Substitutions in a minibinder designed against CusF

The target is the copper binding periplasmic protein CusF from Leptothrix ochracea.

Target sequence: MLTPISPILRRALALTSLACTAFITLGTAVSAHAEPVKGEVIKVMASQQKLTLRHEAIPSLDMPPMTMNYRVAKPELLSSVKAGDKVIFEAEDRQGNFIVTQLKVQP

Starting binder sequence: PEYYYYYFEAEDKDGDVDEFYFYTSDREERERALRAAAKSMANIFNNNDDDDDDSPYFRFYGRGDDADDIRDFLLEYIRRRRQ

Modelled complex:
Amino acid sequence: MLTPISPILRRALALTSLACTAFITLGTAVSAHAEPVKGEVIKVMASQQKLTLRHEAIPSLDMPPMTMNYRVAKPELLSSVKAGDKVIFEAEDRQGNFIVTQLKVQP
Amino acid sequence: PEYYYYYFEAEDKDGDVDEFYFYTSDREERERALRAAAKSMANIFNNNDDDDDDSPYFRFYGRGDDADDIRDFLLEYIRRRRQ
């Protein structure tokens, strides 16, 4: 009589699948970050904590390749760069204030 | 080949010059770039305390079949943000 054993086995497998599903859901909760973008520093305006970046397209901000000014989230981001440096950066749109949150000189 | 070239600069009260420029042959890219430039410029002009003039200093250079319309749009956008 295999019938009584089959229902118990199926319930055990269902519990295992539910646990895996919950674990995957937790892993996807942090996927909405800005992606790194390549650019070149044109000008640094330390007194205003801004810089001018010539950069590739930024789809998350609906931007094509262009050159424009960005504010930085932390003043120390500007201390590691100078005009002419090639960089990788991340930026956010905060109500029309475009903020660079990460900035690294490319090797 | 048709290319849209737009150069835009503004000088704030401290004498710092902000620049925006791009080349494109695509009207949709043009619209996206101009929208981004207009958003950024609102902060430049809001930081000026001049009472009675066209301030801050503004310069626009455009090459395209709609350059005059783009200039007028940017000037109107800046005017609304100064209020």

All structures here are computer models, and all effects on binding are predicted from the modelled interfaces rather than measured.

Variant 1. The starting design is the first baseline. The substitution p.Ala33Gln affects the binder's first helix, where alanine packs against target Pro64 and Met66. Predicted affinity is much lower, and the baseline is kept. The variant cannot be placed reliably on the target. A methyl group probably fills the available space, leaving little room for a long, polar side chain.

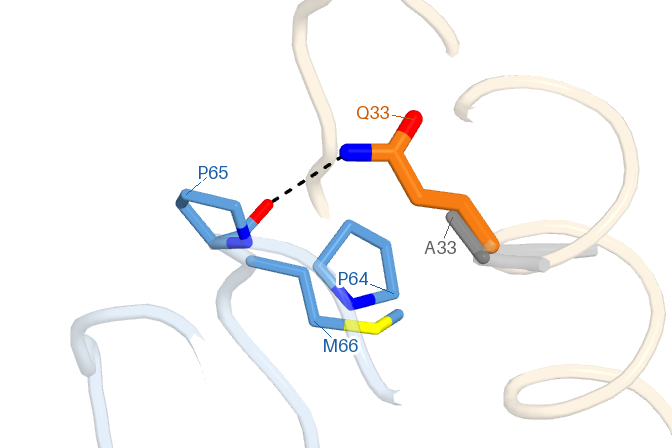
The p.Ala33Gln substitution beside target Pro64, Pro65 and Met66, with the old side chain in gray, the new one in orange and target residues in blue. In every panel, a dashed line is a polar contact in that particular model; the text counts only contacts that most of the models share.

Variant 2. Binder Lys39, further along that helix, forms a salt bridge with target Asp93 and lies against target Gly96 and Phe98. With p.Lys39Tyr, predicted affinity is lower, so the substitution is dropped. No dependable binding arrangement emerges. Tyrosine cannot supply the positive charge, and its rigid ring may fit less well than the flexible lysine chain.

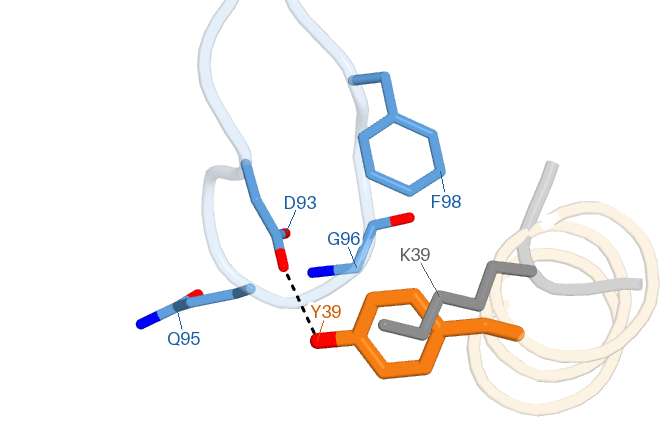
The p.Lys39Tyr substitution with target Asp93, Gln95, Gly96 and Phe98.

Variant 3. This variant combines p.Asp12Glu, p.Ser40Leu and p.Asn43Leu. In the binder's first strand, Asp12 grazes target Gln48. In its first helix, Ser40 lightly touches target Met68, Asn69, Gly96 and Phe98, while Asn43 brushes target Gly96 and Asn97. The combination has lower predicted affinity and is set aside. Its position on the target is uncertain. The leucines may suit this partly polar edge poorly, but no substitution can be singled out.

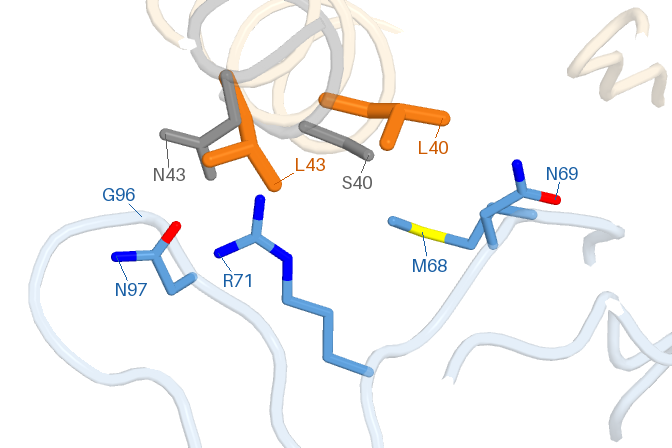
The p.Ser40Leu and p.Asn43Leu substitutions, overlaid on the baseline pose, with target Met68, Asn69, Arg71, Gly96 and Asn97.

Variant 4. The substitution p.Ala36Thr replaces a first-helix alanine that rests on target Met63 and Met66. Predicted affinity is higher, and this variant becomes the baseline. Threonine keeps those contacts and also reaches target Met68 and Phe98, suggesting that its slightly larger, branched side chain fills spare room in a hydrophobic patch. The binder also shifts. Its Val17 and Glu19 gain backbone hydrogen bonds with target Asn69, and Glu19 forms a salt bridge with target Lys43. Meanwhile, binder Asp16 loses its hydrogen bond to target Gln48, and binder Lys39 lifts off target Gly96 and Phe98. The benefit may reflect both local packing and better strand pairing.

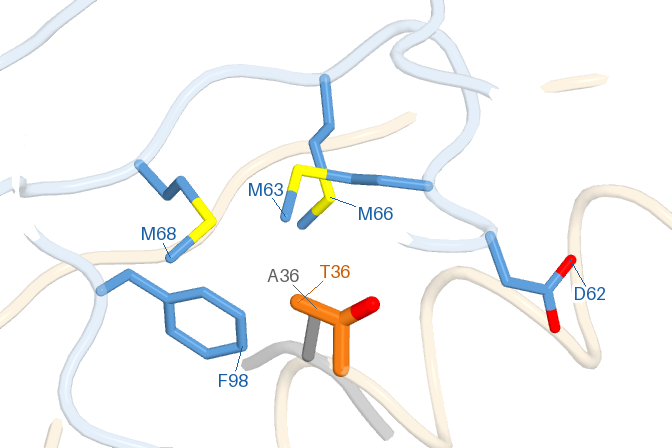
The p.Ala36Thr substitution with target Asp62, Met63, Met66, Met68 and Phe98.

Variant 5. Binder Thr36, now seated against target Met63, Met66, Met68 and Phe98, is changed by p.Thr36Glu. Predicted affinity is far lower, and threonine stays. The models give no trustworthy complex. Burying a carboxylate among methionines and an aromatic ring is probably costly, and glutamate may also be too long for the site.

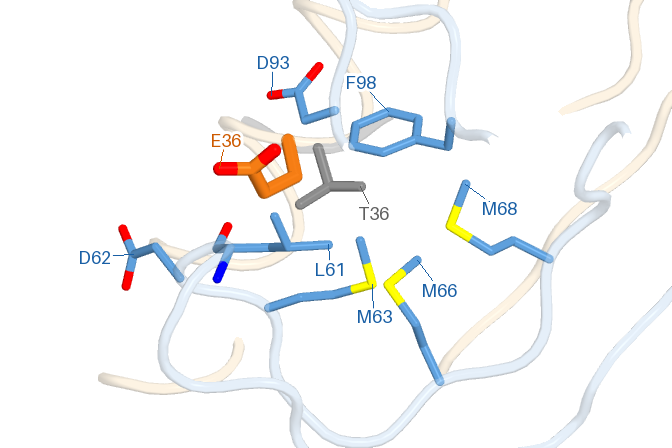
The p.Thr36Glu substitution, overlaid on the baseline pose, with target Leu61, Asp62, Met63, Met66, Met68, Asp93 and Phe98.

Variant 6. Here p.Glu19Asp accompanies p.Arg35Phe. Glu19, in the binder's second strand, pairs its backbone with target Asn69 and forms a salt bridge with target Lys43. Arg35, in the first helix, forms a salt bridge with target Asp62. The pair gives much lower predicted affinity and is not retained. The binding mode is unresolved. Phenylalanine cannot replace the charge facing Asp62, while aspartate is shorter than glutamate and generally less favorable in strands, so either could contribute.

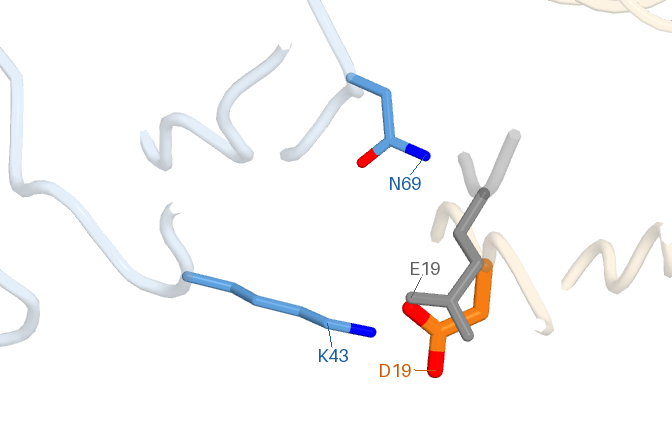
The p.Glu19Asp substitution with target Lys43 and Asn69.

Variant 7. The substitutions are p.Tyr21Ser, p.Arg32Gln and p.Ala33His. Second-strand Tyr21 packs on target Thr67 and shares a backbone hydrogen bond with it. In the binder's first helix, Arg32 lies against target Asp62 and Pro64, forming a salt bridge with the former, and Ala33 contacts target Pro64 and Met66. Predicted affinity is much lower, leaving the baseline in place. No reliable pose is found. Crowding by histidine would agree with variant 1, although the lost charge and the shortened strand side chain are also plausible causes.

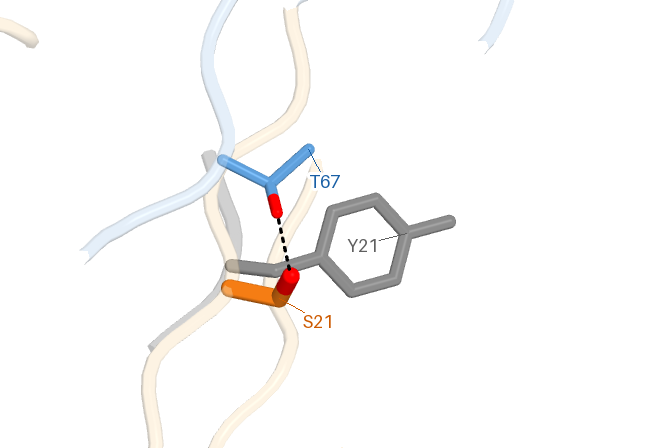
The p.Tyr21Ser substitution with target Thr67.

Variant 8. This variant pairs p.Tyr21Thr with p.Lys39Arg, altering the binder's strand contact with target Thr67 and its helix salt bridge with target Asp93. Predicted affinity is lower, and neither is adopted. Arg39 preserves the salt bridge. Thr21 keeps the backbone hydrogen bond but no longer packs against Thr67. That loss suggests a need for a longer side chain at position 21, though a penalty from arginine cannot be excluded.

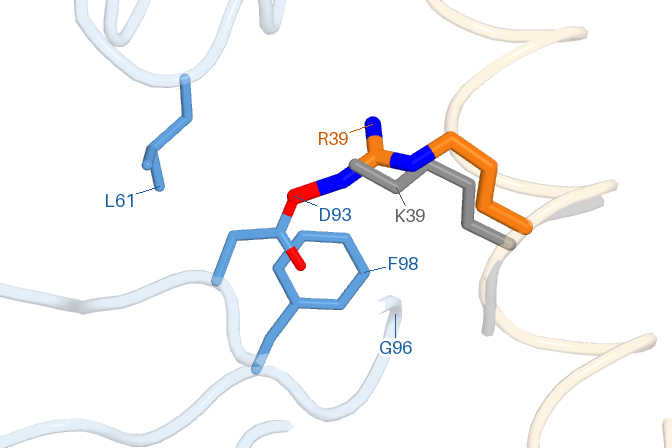
The p.Lys39Arg substitution with target Leu61, Asp93, Gly96 and Phe98.

Variant 9. The substitutions p.Phe22Ile, p.Ala33Leu and p.Asn43Phe are made together. Binder Phe22, in the second strand, only skims target Pro65 and Met66. On the helix, Ala33 packs against target Pro64 and Met66, and Asn43 against target Gly96 and Asn97. The result is a far lower predicted affinity, and the baseline stands. The complex cannot be modelled with confidence. Leucine matches the nonpolar surroundings of position 33 but may be too large, although the other substitutions could equally be responsible.

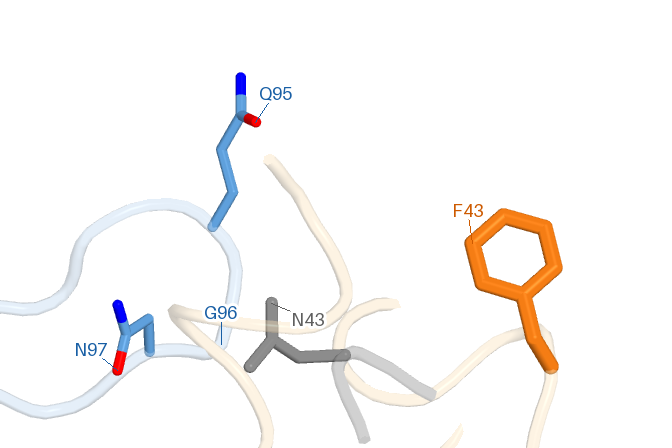
The p.Asn43Phe substitution, overlaid on the baseline pose, with target Gln95, Gly96 and Asn97.

Variant 10. The substitution p.Met41Leu changes a first-helix residue that makes no consistent contact with the target. Predicted affinity is essentially unchanged, and methionine is kept. Leucine likewise makes no steady contact, which probably explains why the exchange is tolerated. Binder Asp18 loses a hydrogen bond to target Asn69 without evident cost.

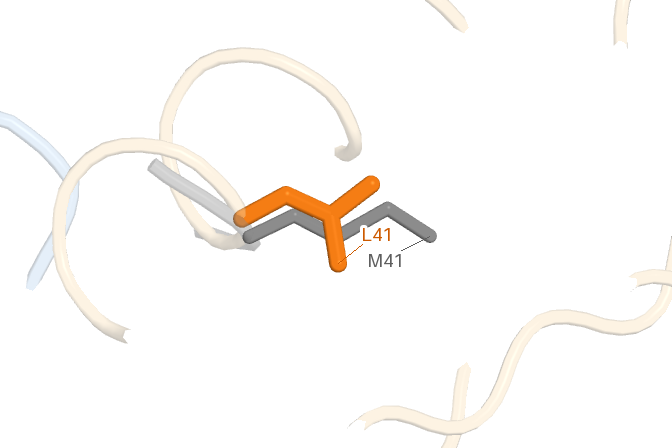
The p.Met41Leu substitution, with no target residue near enough to be drawn.

Variant 11. Glu76 lies in the binder's second helix and has no regular partner on the target. After p.Glu76Asp, predicted affinity is about the same, so the baseline is unaltered. Aspartate keeps the charge and also stays out of the interface. Binder Lys39 regains contact with target Gly96, apparently to little effect.

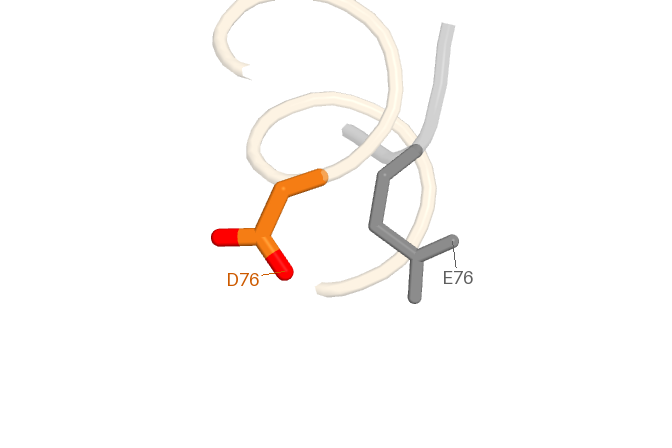
The p.Glu76Asp substitution, with no target residue within drawing range.

Variant 12. This variant carries p.Arg30Leu, p.Ser40Arg and p.Asp49Gly. Binder Arg30, in the first helix, and Asp49, in a loop, have no steady target contacts, whereas Ser40 rests against target Phe98. Predicted affinity is higher, and all three enter the baseline. Leu30 and Gly49 remain outside the interface. Arg40 packs on Phe98 but approaches the like charge of target Arg71. Elsewhere, binder Asp16 gains a salt bridge with Arg71, binder Lys39 returns to Phe98, and binder Asn43 forms a hydrogen bond to the backbone of target Gln95. These gains may outweigh any repulsion, but they cannot be assigned to one substitution.

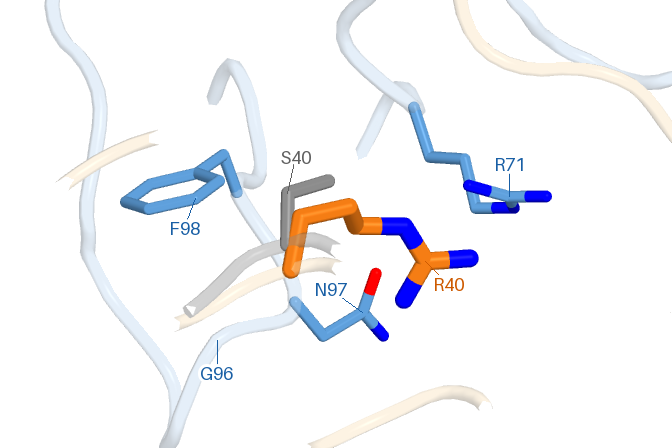
The p.Ser40Arg substitution with target Arg71, Gly96, Asn97 and Phe98.

Variant 13. The substitution p.Glu29Tyr falls early in the binder's first helix, where glutamate lies against target Pro64. Predicted affinity is much lower, and glutamate is retained. The variant has no well-defined placement. Aromatic rings often pack well on proline, so the known contact does not readily explain the result. The ring may be too bulky here, or the acidic group may help stabilize the helix.

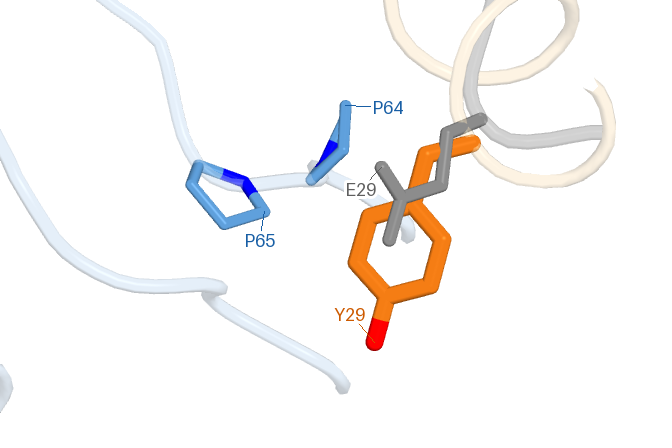
The p.Glu29Tyr substitution with target Pro64 and Pro65.

Variant 14. Here p.Ala10Leu is combined with p.Tyr21Arg. Ala10, in the binder's first strand, has no persistent target contact, while Tyr21 meets target Thr67 through both backbone and side chain. Predicted affinity is higher, and the pair is carried forward. Arg21 preserves both interactions and Leu10 adds none, so the contacts do not explain the gain. Arginine's long chain appears able to cover Thr67 where the threonine of variant 8 does not. Leucine might instead help by improving the binder's own packing.

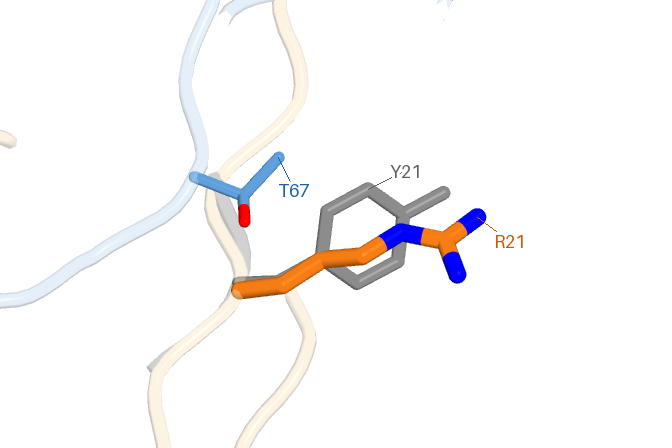
The p.Tyr21Arg substitution with target Thr67.

Variant 15. The substitutions are p.Asp16Asn and p.Ala33Ser. Binder Asp16, in the second strand, forms salt bridges with target Lys50 and Arg71, and helix residue Ala33 sits against target Pro64 and Met66. Predicted affinity is lower, and both are discarded. Asn16 loses the salt bridges and only grazes target Gln48 and Lys50, while Ser33 keeps alanine's contacts. The binder shifts, bringing its Phe22 onto target Pro64 and Pro65 and taking its Phe20 off target Met66. The missing charge is a likely cause, although serine's polarity may also count.

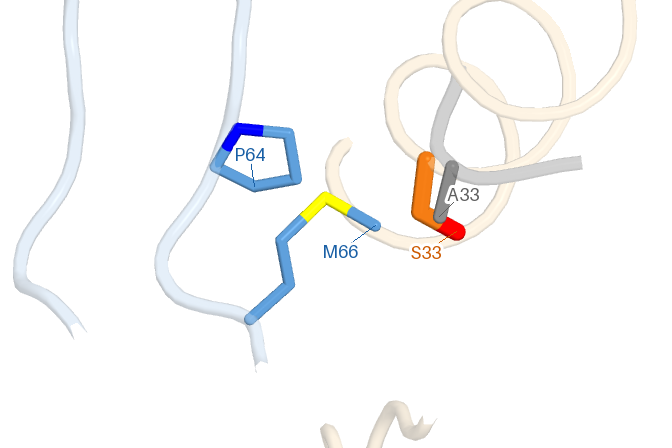
The p.Ala33Ser substitution with target Pro64 and Met66, showing the old binder overlaid on the new pose.

Variant 16. The substitution p.Arg40Glu reverses the charge of a helix residue that packs on target Phe98 and lies close to target Arg71. Predicted affinity is far lower, so arginine remains. No credible arrangement is obtained, despite the attraction to Arg71 that might be expected. One possibility is that binder Asp16 and Asp18 already satisfy Arg71, and another carboxylate repels them.

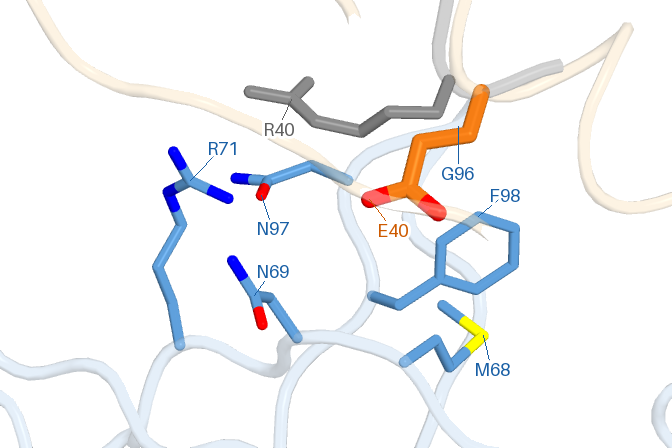
The p.Arg40Glu substitution, overlaid on the baseline pose, with target Met68, Asn69, Arg71, Gly96, Asn97 and Phe98.

Variant 17. This variant combines p.Asp18Ser, p.Glu29Leu and p.Lys39Gln. In the binder's second strand, Asp18 forms salt bridges with target Lys50 and Arg71, and both packs against and hydrogen bonds to target Asn69. On the helix, Glu29 touches target Pro64, while Lys39 pairs with target Asp93 and lies on target Phe98. Predicted affinity is much lower, and the baseline holds. The models do not settle on a dependable complex. Removing charged partners from both strand and helix plausibly explains this, though individual contributions are unknown.

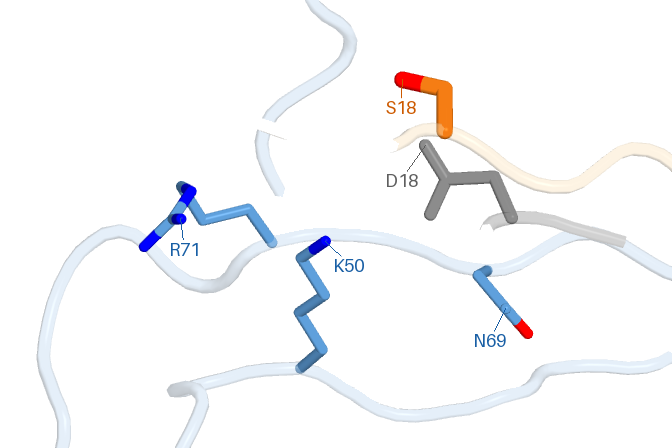
The p.Asp18Ser substitution with target Lys50, Asn69 and Arg71.

Variant 18. The substitution p.Phe22Met replaces a second-strand ring that packs against target Met66. Predicted affinity is higher, and the variant becomes the baseline. Met22 keeps that contact and extends to target Pro64, which binder Ala33 ceases to touch. A flexible, unbranched side chain probably follows this surface better than a rigid ring, and perhaps better than the branched isoleucine included in variant 9.

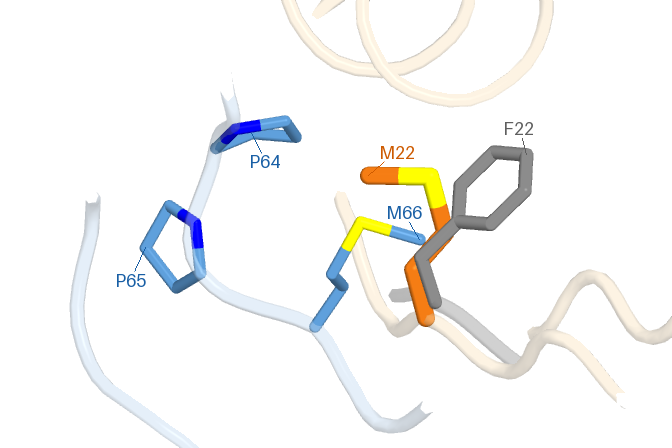
The p.Phe22Met substitution with target Pro64, Pro65 and Met66, showing the old binder overlaid on the new pose.

Variant 18 is the best design overall, with a confidently modelled interface and a much higher predicted affinity than the starting design. It carries p.Ala10Leu, p.Tyr21Arg, p.Phe22Met, p.Arg30Leu, p.Ala36Thr, p.Ser40Arg and p.Asp49Gly.

Final binder sequence: PEYYYYYFELEDKDGDVDEFRMYTSDREELERALRTAAKRMANIFNNNGDDDDDSPYFRFYGRGDDADDIRDFLLEYIRRRRQ

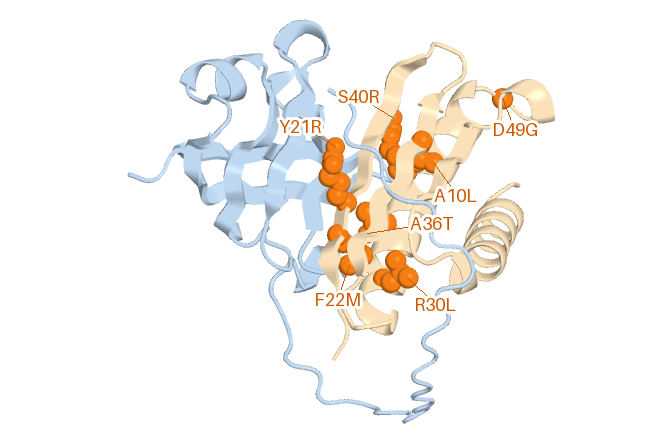
The final complex, with the target in pale blue, the binder in pale orange and side chains that differ from the start as orange spheres.

The predictions favor a binder that pairs a strand with target Thr67 and Asn69, through the backbone of its residues 17, 19 and 21, and lays a helix over the neighboring hydrophobic patch. Against target Pro64, Met66, Met68 and Phe98, fit appears to matter more than bulk. The preferred binder residues are flexible methionine at 22, alanine at 33 and compact threonine at 36, with Phe20 alongside and a long side chain at 21 covering Thr67.

Around this patch, the models favor complementary charges: binder Asp16 and Asp18 facing target Lys50 and Arg71, binder Arg35 facing target Asp62, and binder Lys39 facing target Asp93. The best design also keeps Glu29 and Arg32 against target Pro64, Asn43 beside target Gln95 and Gly96, and Arg40 despite its proximity to target Arg71. Much of the support for these outer positions comes from combined substitutions and is therefore less certain. The clearest changes to avoid, each lowering predicted affinity on its own, are glutamine at binder position 33, glutamate at 36 or 40, and tyrosine at 29 or 39.